User: The target is quinolinate synthase NadA from Bergeyella cardium.

Target sequence: MGIQTQKKEKENLPVFDFMRFGDLQIPSGEHLLQSIQKLKEEKGILVFAHQNMSTEIKSVADVTGSSIRLLQKANENKLHTIAFCTSKTTAELAKALSPERKIIFSEPDLEKLYLSLKYELPEVIADDALLTRIEKVLSTEE

Starting minibinder: SLRKLTPTEQQILLAAVEHSDDEEDLQDFLIDLGLMTEEEKPKGFTPEVVESILERAKEVMDPGAYETFKKQFEEKAKEFQ

Predicted complex (target, then binder):
């Protein structure tokens, strides 16, 4: 139920502090978009969104485009944490191509993007088998 | 008429084919690259759609990469059907 040790005494809103995500208090409307931009800036997180995402998601994206364009742009920017509002496959390929960079996956929903940025979850983890396959493909074709 | 894929794009495509476990995700990759059309998406990977994808891929990929794509994609398409 609680979310912090010493800070828990400051929260008394069960819905807001409840770790059952359906109970979380989320900004609405224009405040939601503004909160997303603030989180991106405060945490130094870039948002990459597939071109088929909603206008609202694209309005808060730093890069939009096809899956290939997003992967190419991620490869050019190796220092930032990136939240991928894309297919799960695209986010996993991005992690495999840059295994030392933190990649966050966001479902294609503005409220889910907000939560993904706020909690920096879910983090994409590349396993060793995927990394080996990608390295083999790149070395053979290059 | 289709734009040739760069070597990096071809490598990403091959990885996506091998990695994908969701037909819709793979379809989205193929549509992004111009290898599949939006009109083909609801049909799925029928033999006719697969052949059209292979014809487009042959036009835009290096021959070696195309042969790898053809083998892997045909096997993956069967798995989804």
């Amino acid at each position: 139920m609680g979310i912090q040790t010493q800070k828990k005494e400051k929260e008394n809103l069960p819905v807001f502090d409840f770790m059952r995500f359906g109970d979380l208090q989320i900004p609405s409307g224009e405040h939601l978009l503004q909160s997303i931009q603030k989180l991106k800036e405060e945490k130094g997180i870039l948002v990459f969104a597939h071109q088929n995402m909603s206008t609202e998601i694209k309005s808060v994206a730093d890069v939009t485009g096809s899956s290939i364009r997003l992967l190419q742009k991620a490869n050019e920017n190796k220092l930032h944490t990136i939240a991928f509002c894309t297919s799960k496959t695209t986010a996993e390929l991005a992690k495999a191509l840059s295994p030392e960079r933190k990649i966050i996956f966001s479902e294609p929903d503005l409220e889910k993007l907000y939560l993904s940025l706020k909690y920096e979850l879910p983090e994409v983890i590349a396993d060793d088998a995927l990394l080996t396959r990608i390295e083999k493909v790149l070395s053979t074709e290059e | 008429s289709l734009r040739k894929l760069t070597p990096t794009e071809q490598q990403i495509l091959l990885a996506a084919v091998e990695h994908s476990d969701d037909e819709e995700d793979l379809q989205d990759f193929l549509i992004d690259l111009g290898l599949m059309t939006e009109e083909e998406k609801p049909k799925g990977f029928t033999p006719e759609v697969v052949e059209s994808i292979l014809e487009r891929a042959k036009e835009v990929m290096d021959p070696g990469a195309y042969e790898t794509f053809k083998k892997q994609f045909e096997e993956k398409a069967k798995e989804f059907q």

Model: All structures and binding changes here are predictions, not measurements.

User: What does L33N do to the binder?

Model: Binder Leu33 rests against target Ile68. The mutation is predicted to be tolerated, without gain, so the starting design stays. Asn33 hydrogen-bonds to the backbone of target Ser67 and Ile68, but the pose shifts and binder Phe29 leaves target Leu71, perhaps cancelling any benefit.

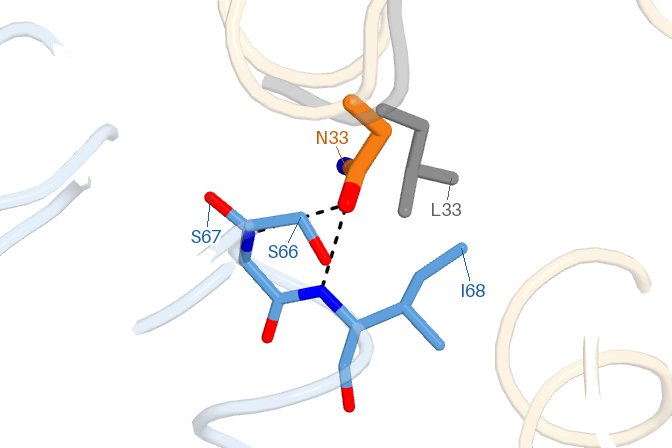
L33N near target Ser67 and Ile68, with the old binder overlaid on the new pose (old side chain gray, new orange, target blue). These views use one predicted model apiece and draw its polar contacts as dashes; the discussion ignores those that don't recur across predictions.

User: And Q11S+A16W+E18F+D32M?

Model: Binder Gln11 contacts target Leu138 and Glu141, Glu18 pairs with target Arg133, and Ala16 and Asp32 graze the surface. Predicted affinity falls. No reliable pose emerges, so the cause is unclear, though Phe18 cannot keep the salt bridge.

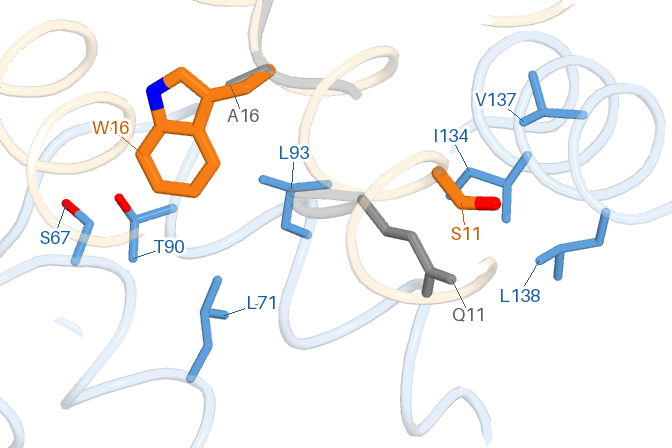
Q11S+A16W with target Leu93, Ile134 and Leu138.

User: What about Q11A+H19K+F29I+T68V?

Model: Besides Gln11, this replaces binder His19, which hydrogen-bonds to target Glu92; Phe29, which lies against target Ser67, Ile68, Leu71 and Leu93; and Thr68, which has no steady partner. Predicted affinity is about unchanged, and nothing is kept. Lys19 pairs with target Asp127 and Val68 meets target Val137, but Ile29 makes little contact, so gains and losses may balance.

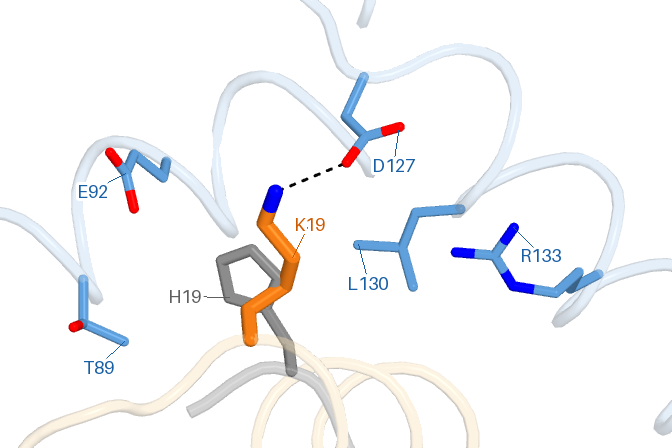
H19K with target Glu92, Asp127 and Leu130.

User: How does D25K+L33I fare?

Model: Binder Asp25 skims target Ser87 and Thr89, while Leu33 contacts target Ile68. The calculation disfavors the pair. Without a dependable pose, contacts cannot explain why.

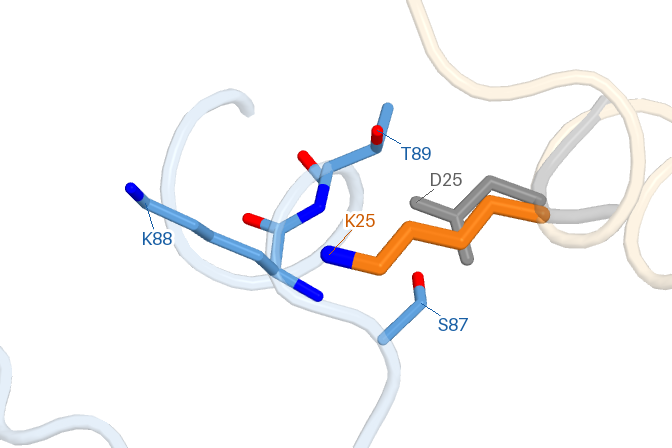
D25K overlaid on the earlier pose, near target Ser87, Lys88 and Thr89.

User: And Q11A+A15G+H19K+D32E?

Model: Binder Gln11 and His19 have their original partners, Ala15 grazes target Leu93 and Ile134, and Asp32 grazes target Ser66. Predicted affinity rises sharply, making this the best design so far. Ala11 nestles against target Ile134, Val137 and Leu138. Lys19 forms a salt bridge with target Asp127 and lies along Leu130, while binder Glu32 hydrogen-bonds to the backbone of target Ser67 and Ile68. A snug nonpolar fit and charge pairing, this time with Phe29 intact, may explain the gain, but no mutation is isolated.

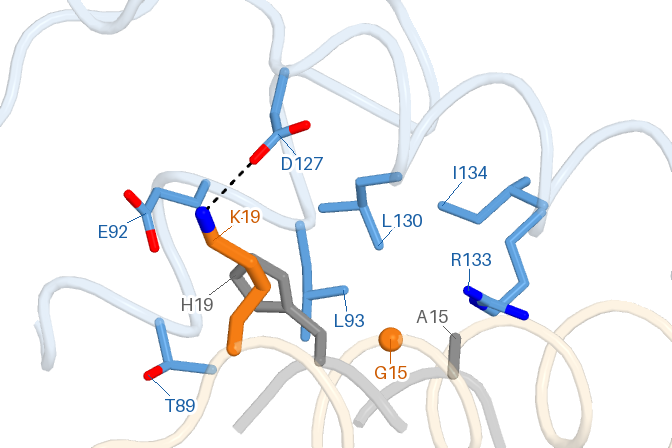
H19K+A15G with target Leu93, Asp127 and Leu130.

User: From there, what does A16Y+D25Q+F29W+E32A do?

Model: Binder Ala16 skims target Thr89 and Leu93, Asp25 hydrogen-bonds to target Ser87 and Thr89, and Phe29 and Glu32 both contact target Ile68. The set is predicted to be severely damaging. No trustworthy pose results; the larger rings may crowd the interface.

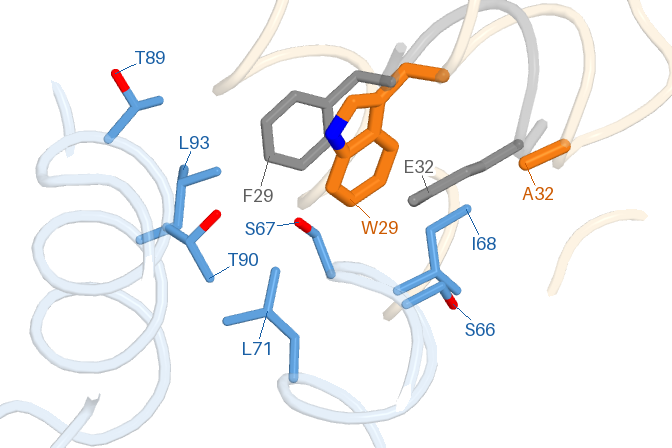
F29W+E32A with target Ser66, Ile68 and Leu93.

User: What about E9D+Q72N?

Model: Binder Glu9 brushes target Gln72, and the binder's own Gln72 leans on target Arg133. These mutations are expected to hurt. Asp9 hydrogen-bonds to target Gln72, but Asn72 has no steady partner and Glu32 loses its bond to target Ser67. The losses probably outweigh the new bond.

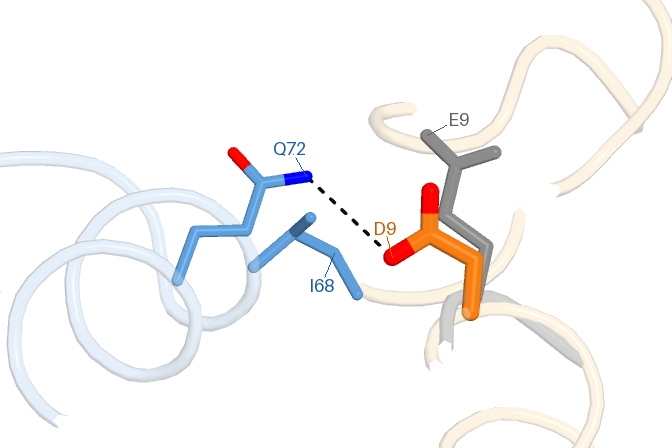
E9D with target Ile68 and Gln72.

User: And P7K?

Model: Binder Pro7 sits against target Glu141. The mutation is predicted to be advantageous and is carried forward. Lys7 hydrogen-bonds to the backbone of target Thr140, plausibly helping because it supplies a donor that proline lacks. A close approach between the negative charges of binder Glu18 and target Asp127 also disappears.

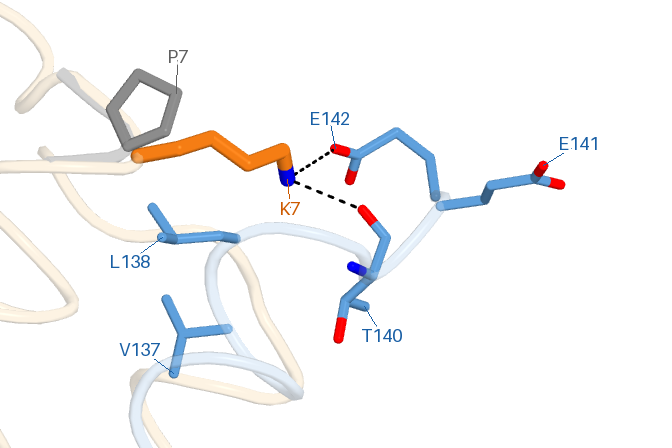
P7K with target Thr140 and Glu141.

User: How does S20T+E32A fare?

Model: Binder Ser20, in a loop, grazes target Thr89, and Glu32 now simply rests on target Ser66 and Ile68. The calculation favors the pair, giving the best design so far. Thr20 still only grazes, while Ala32 retains target Ile68. The contacts do not explain the gain, though alanine may suit the helix and its nonpolar neighbor.

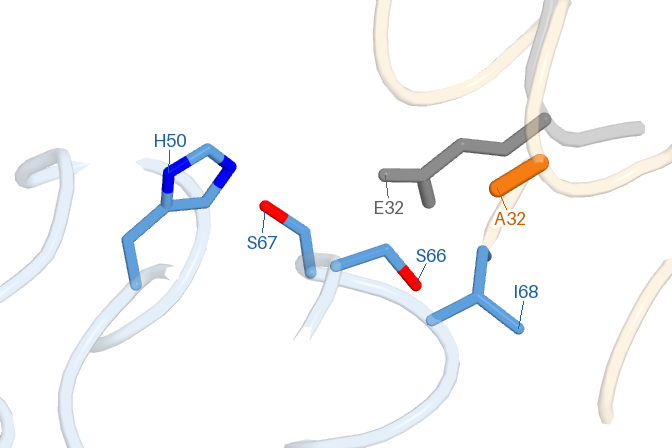
E32A with target Ser66 and Ile68.

User: What about K7Y+E9Q+A32Q+D62S?

Model: Binder Lys7 and Glu9 hydrogen-bond to target Thr140 and Gln72 respectively, Ala32 touches target Ile68, and Asp62 lies near the like-charged target Glu142. Predicted affinity falls steeply. The pose shifts, with Tyr7 on target Leu138 and Ser62 bonded to target Glu141. Losing the earlier hydrogen bonds, along with Ala11's fit against target Ile134 and Val137, probably costs more than removing repulsion gains.

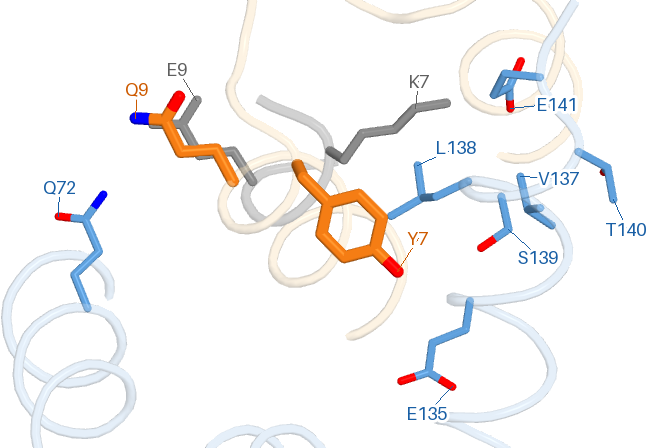
K7Y+E9Q with target Gln72, Leu138 and Thr140.

User: And E9M+A11Y?

Model: Binder Glu9 bonds to target Gln72, and Ala11 fits against target Ile134 and Val137. The pair is predicted to destabilize the complex greatly. Tyr11 reaches target Leu97, Leu131, Ile134 and Leu138, but Met9 loses the hydrogen bond, Lys7 switches to target Leu138, and Leu14 leaves target Arg133. The bulky ring may disturb how the first helix sits.

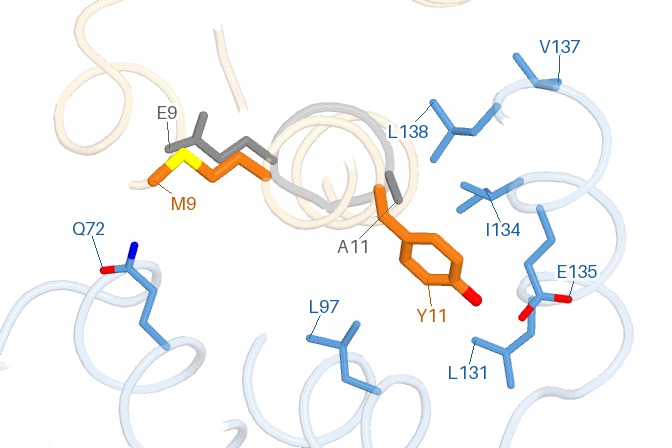
A11Y+E9M with target Gln72, Leu97 and Ile134.

User: What does T20Q do?

Model: Binder Thr20 only brushes target Thr89. The mutation is strongly disfavored by the calculation. Gln20 settles against that threonine, while binder Phe29 loses contact with it and Asp25 loses its bond to target Ser87. The longer side chain seems to displace useful neighbors.

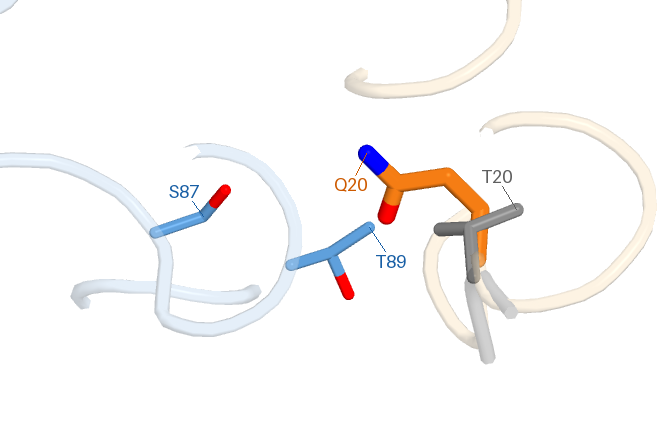
T20Q with target Ser87 and Thr89.

User: How about K7R+D25N+F29W+A65F?

Model: Binder Lys7 bonds to target Thr140 and Asp25 to target Ser87. Phe29 covers target Ser67, Ile68, Thr89 and Leu93, and Ala65 skims target Glu142. The set is expected to hurt badly. Arg7 and Phe65 add contacts with target Val137, but Asn25 loses the hydrogen bond and Trp29 trades target Thr89 for Leu71 and Thr90. A poorer fit of the second helix may be responsible.

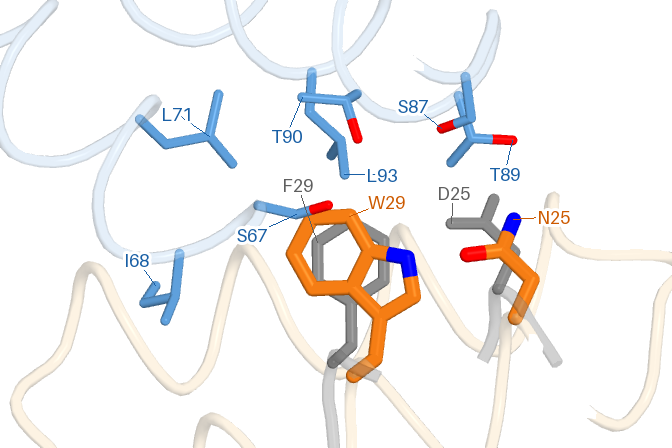
F29W+D25N with target Ile68, Ser87 and Leu93.

User: And K19R+F29I?

Model: Binder Lys19 pairs with target Asp127, and Phe29 spans target Ile68 and Leu93. Predicted affinity falls markedly. Arg19 adds a salt bridge to target Glu92, yet Ile29 hardly reaches the surface. Losing the ring's broad contact is the likelier cause, though neither mutation is tested alone.

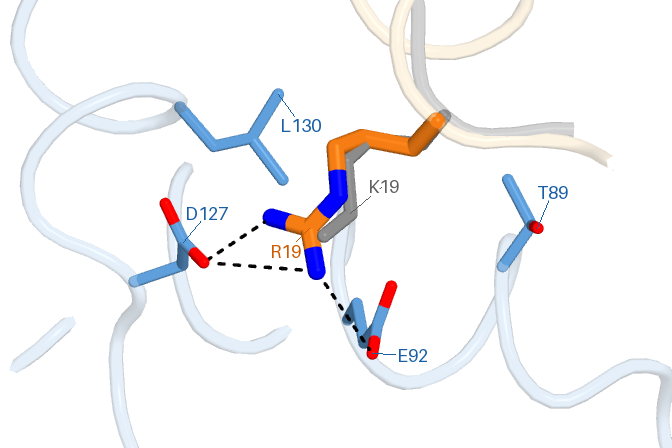
K19R with target Glu92 and Asp127.

User: What about A16W+F29Y?

Model: Binder Ala16 grazes target Thr89 and Leu93, both also partners of Phe29. The calculation heavily disfavors this design and yields no reliable pose. Enlarging both residues may overfill their shared space.

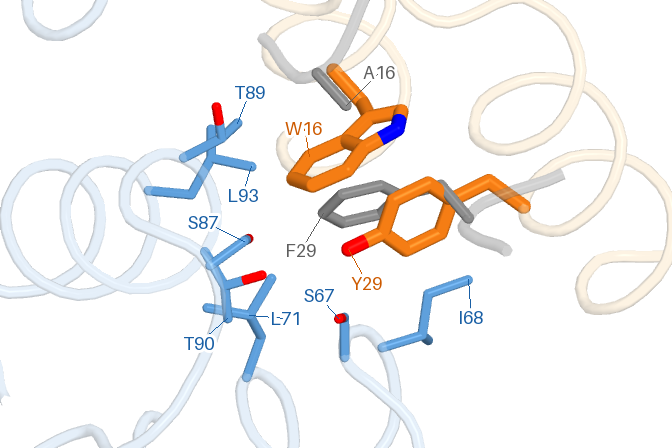
F29Y+A16W with target Ile68, Thr89 and Leu93.

User: And K7G+K19M+F29L+D62E?

Model: Binder Lys7 bonds to target Thr140, Lys19 pairs with target Asp127, Phe29 covers its nonpolar patch, and Asp62 adjoins target Glu142. The combination is predicted to be highly damaging. There is no dependable pose to interpret, but removing these lysines and the ring plausibly weakens several anchors at once.

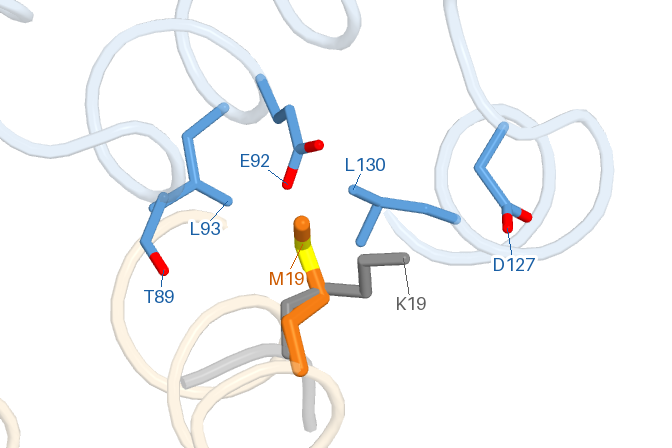
K19M with target Asp127 and Leu130.

User: Which design is best overall?

Model: The one carrying P7K+Q11A+A15G+H19K+S20T+D32A. Its predicted affinity is far above the start's, and its interface is modelled with confidence.

Final sequence: SLRKLTKTEQAILLGAVEKTDDEEDLQDFLIALGLMTEEEKPKGFTPEVVESILERAKEVMDPGAYETFKKQFEEKAKEFQ

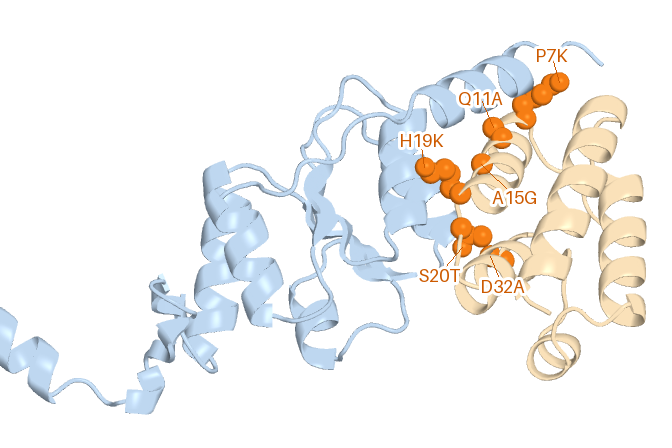
The final complex, with the target pale blue, the binder pale orange and side chains that differ from the start as orange spheres.

User: What does this target want from a binder?

Model: On the binder's first helix, the predictions favor small Ala11 against target Ile134 and Val137, nonpolar Ile12 against target Leu71 and Leu97, and Leu14 along target Arg133. Around them, Glu18 and Lys19 form salt bridges with target Arg133 and Asp127, while Lys7 and Glu9 hydrogen-bond to target Thr140 and Gln72.

On the second helix, they favor Phe29 across target Ile68 and Leu93, nonpolar Ala32 and Leu33 beside target Ile68, and Asp25 bonded to target Ser87.

They disfavor glutamine at binder position 20 and designs with large rings at 11 or 16, and no design replacing Phe29 comes out ahead. Most mutations come in groups, so individual preferences remain inferences, but the predictions generally favor preserving the existing fit over adding contacts through bulk.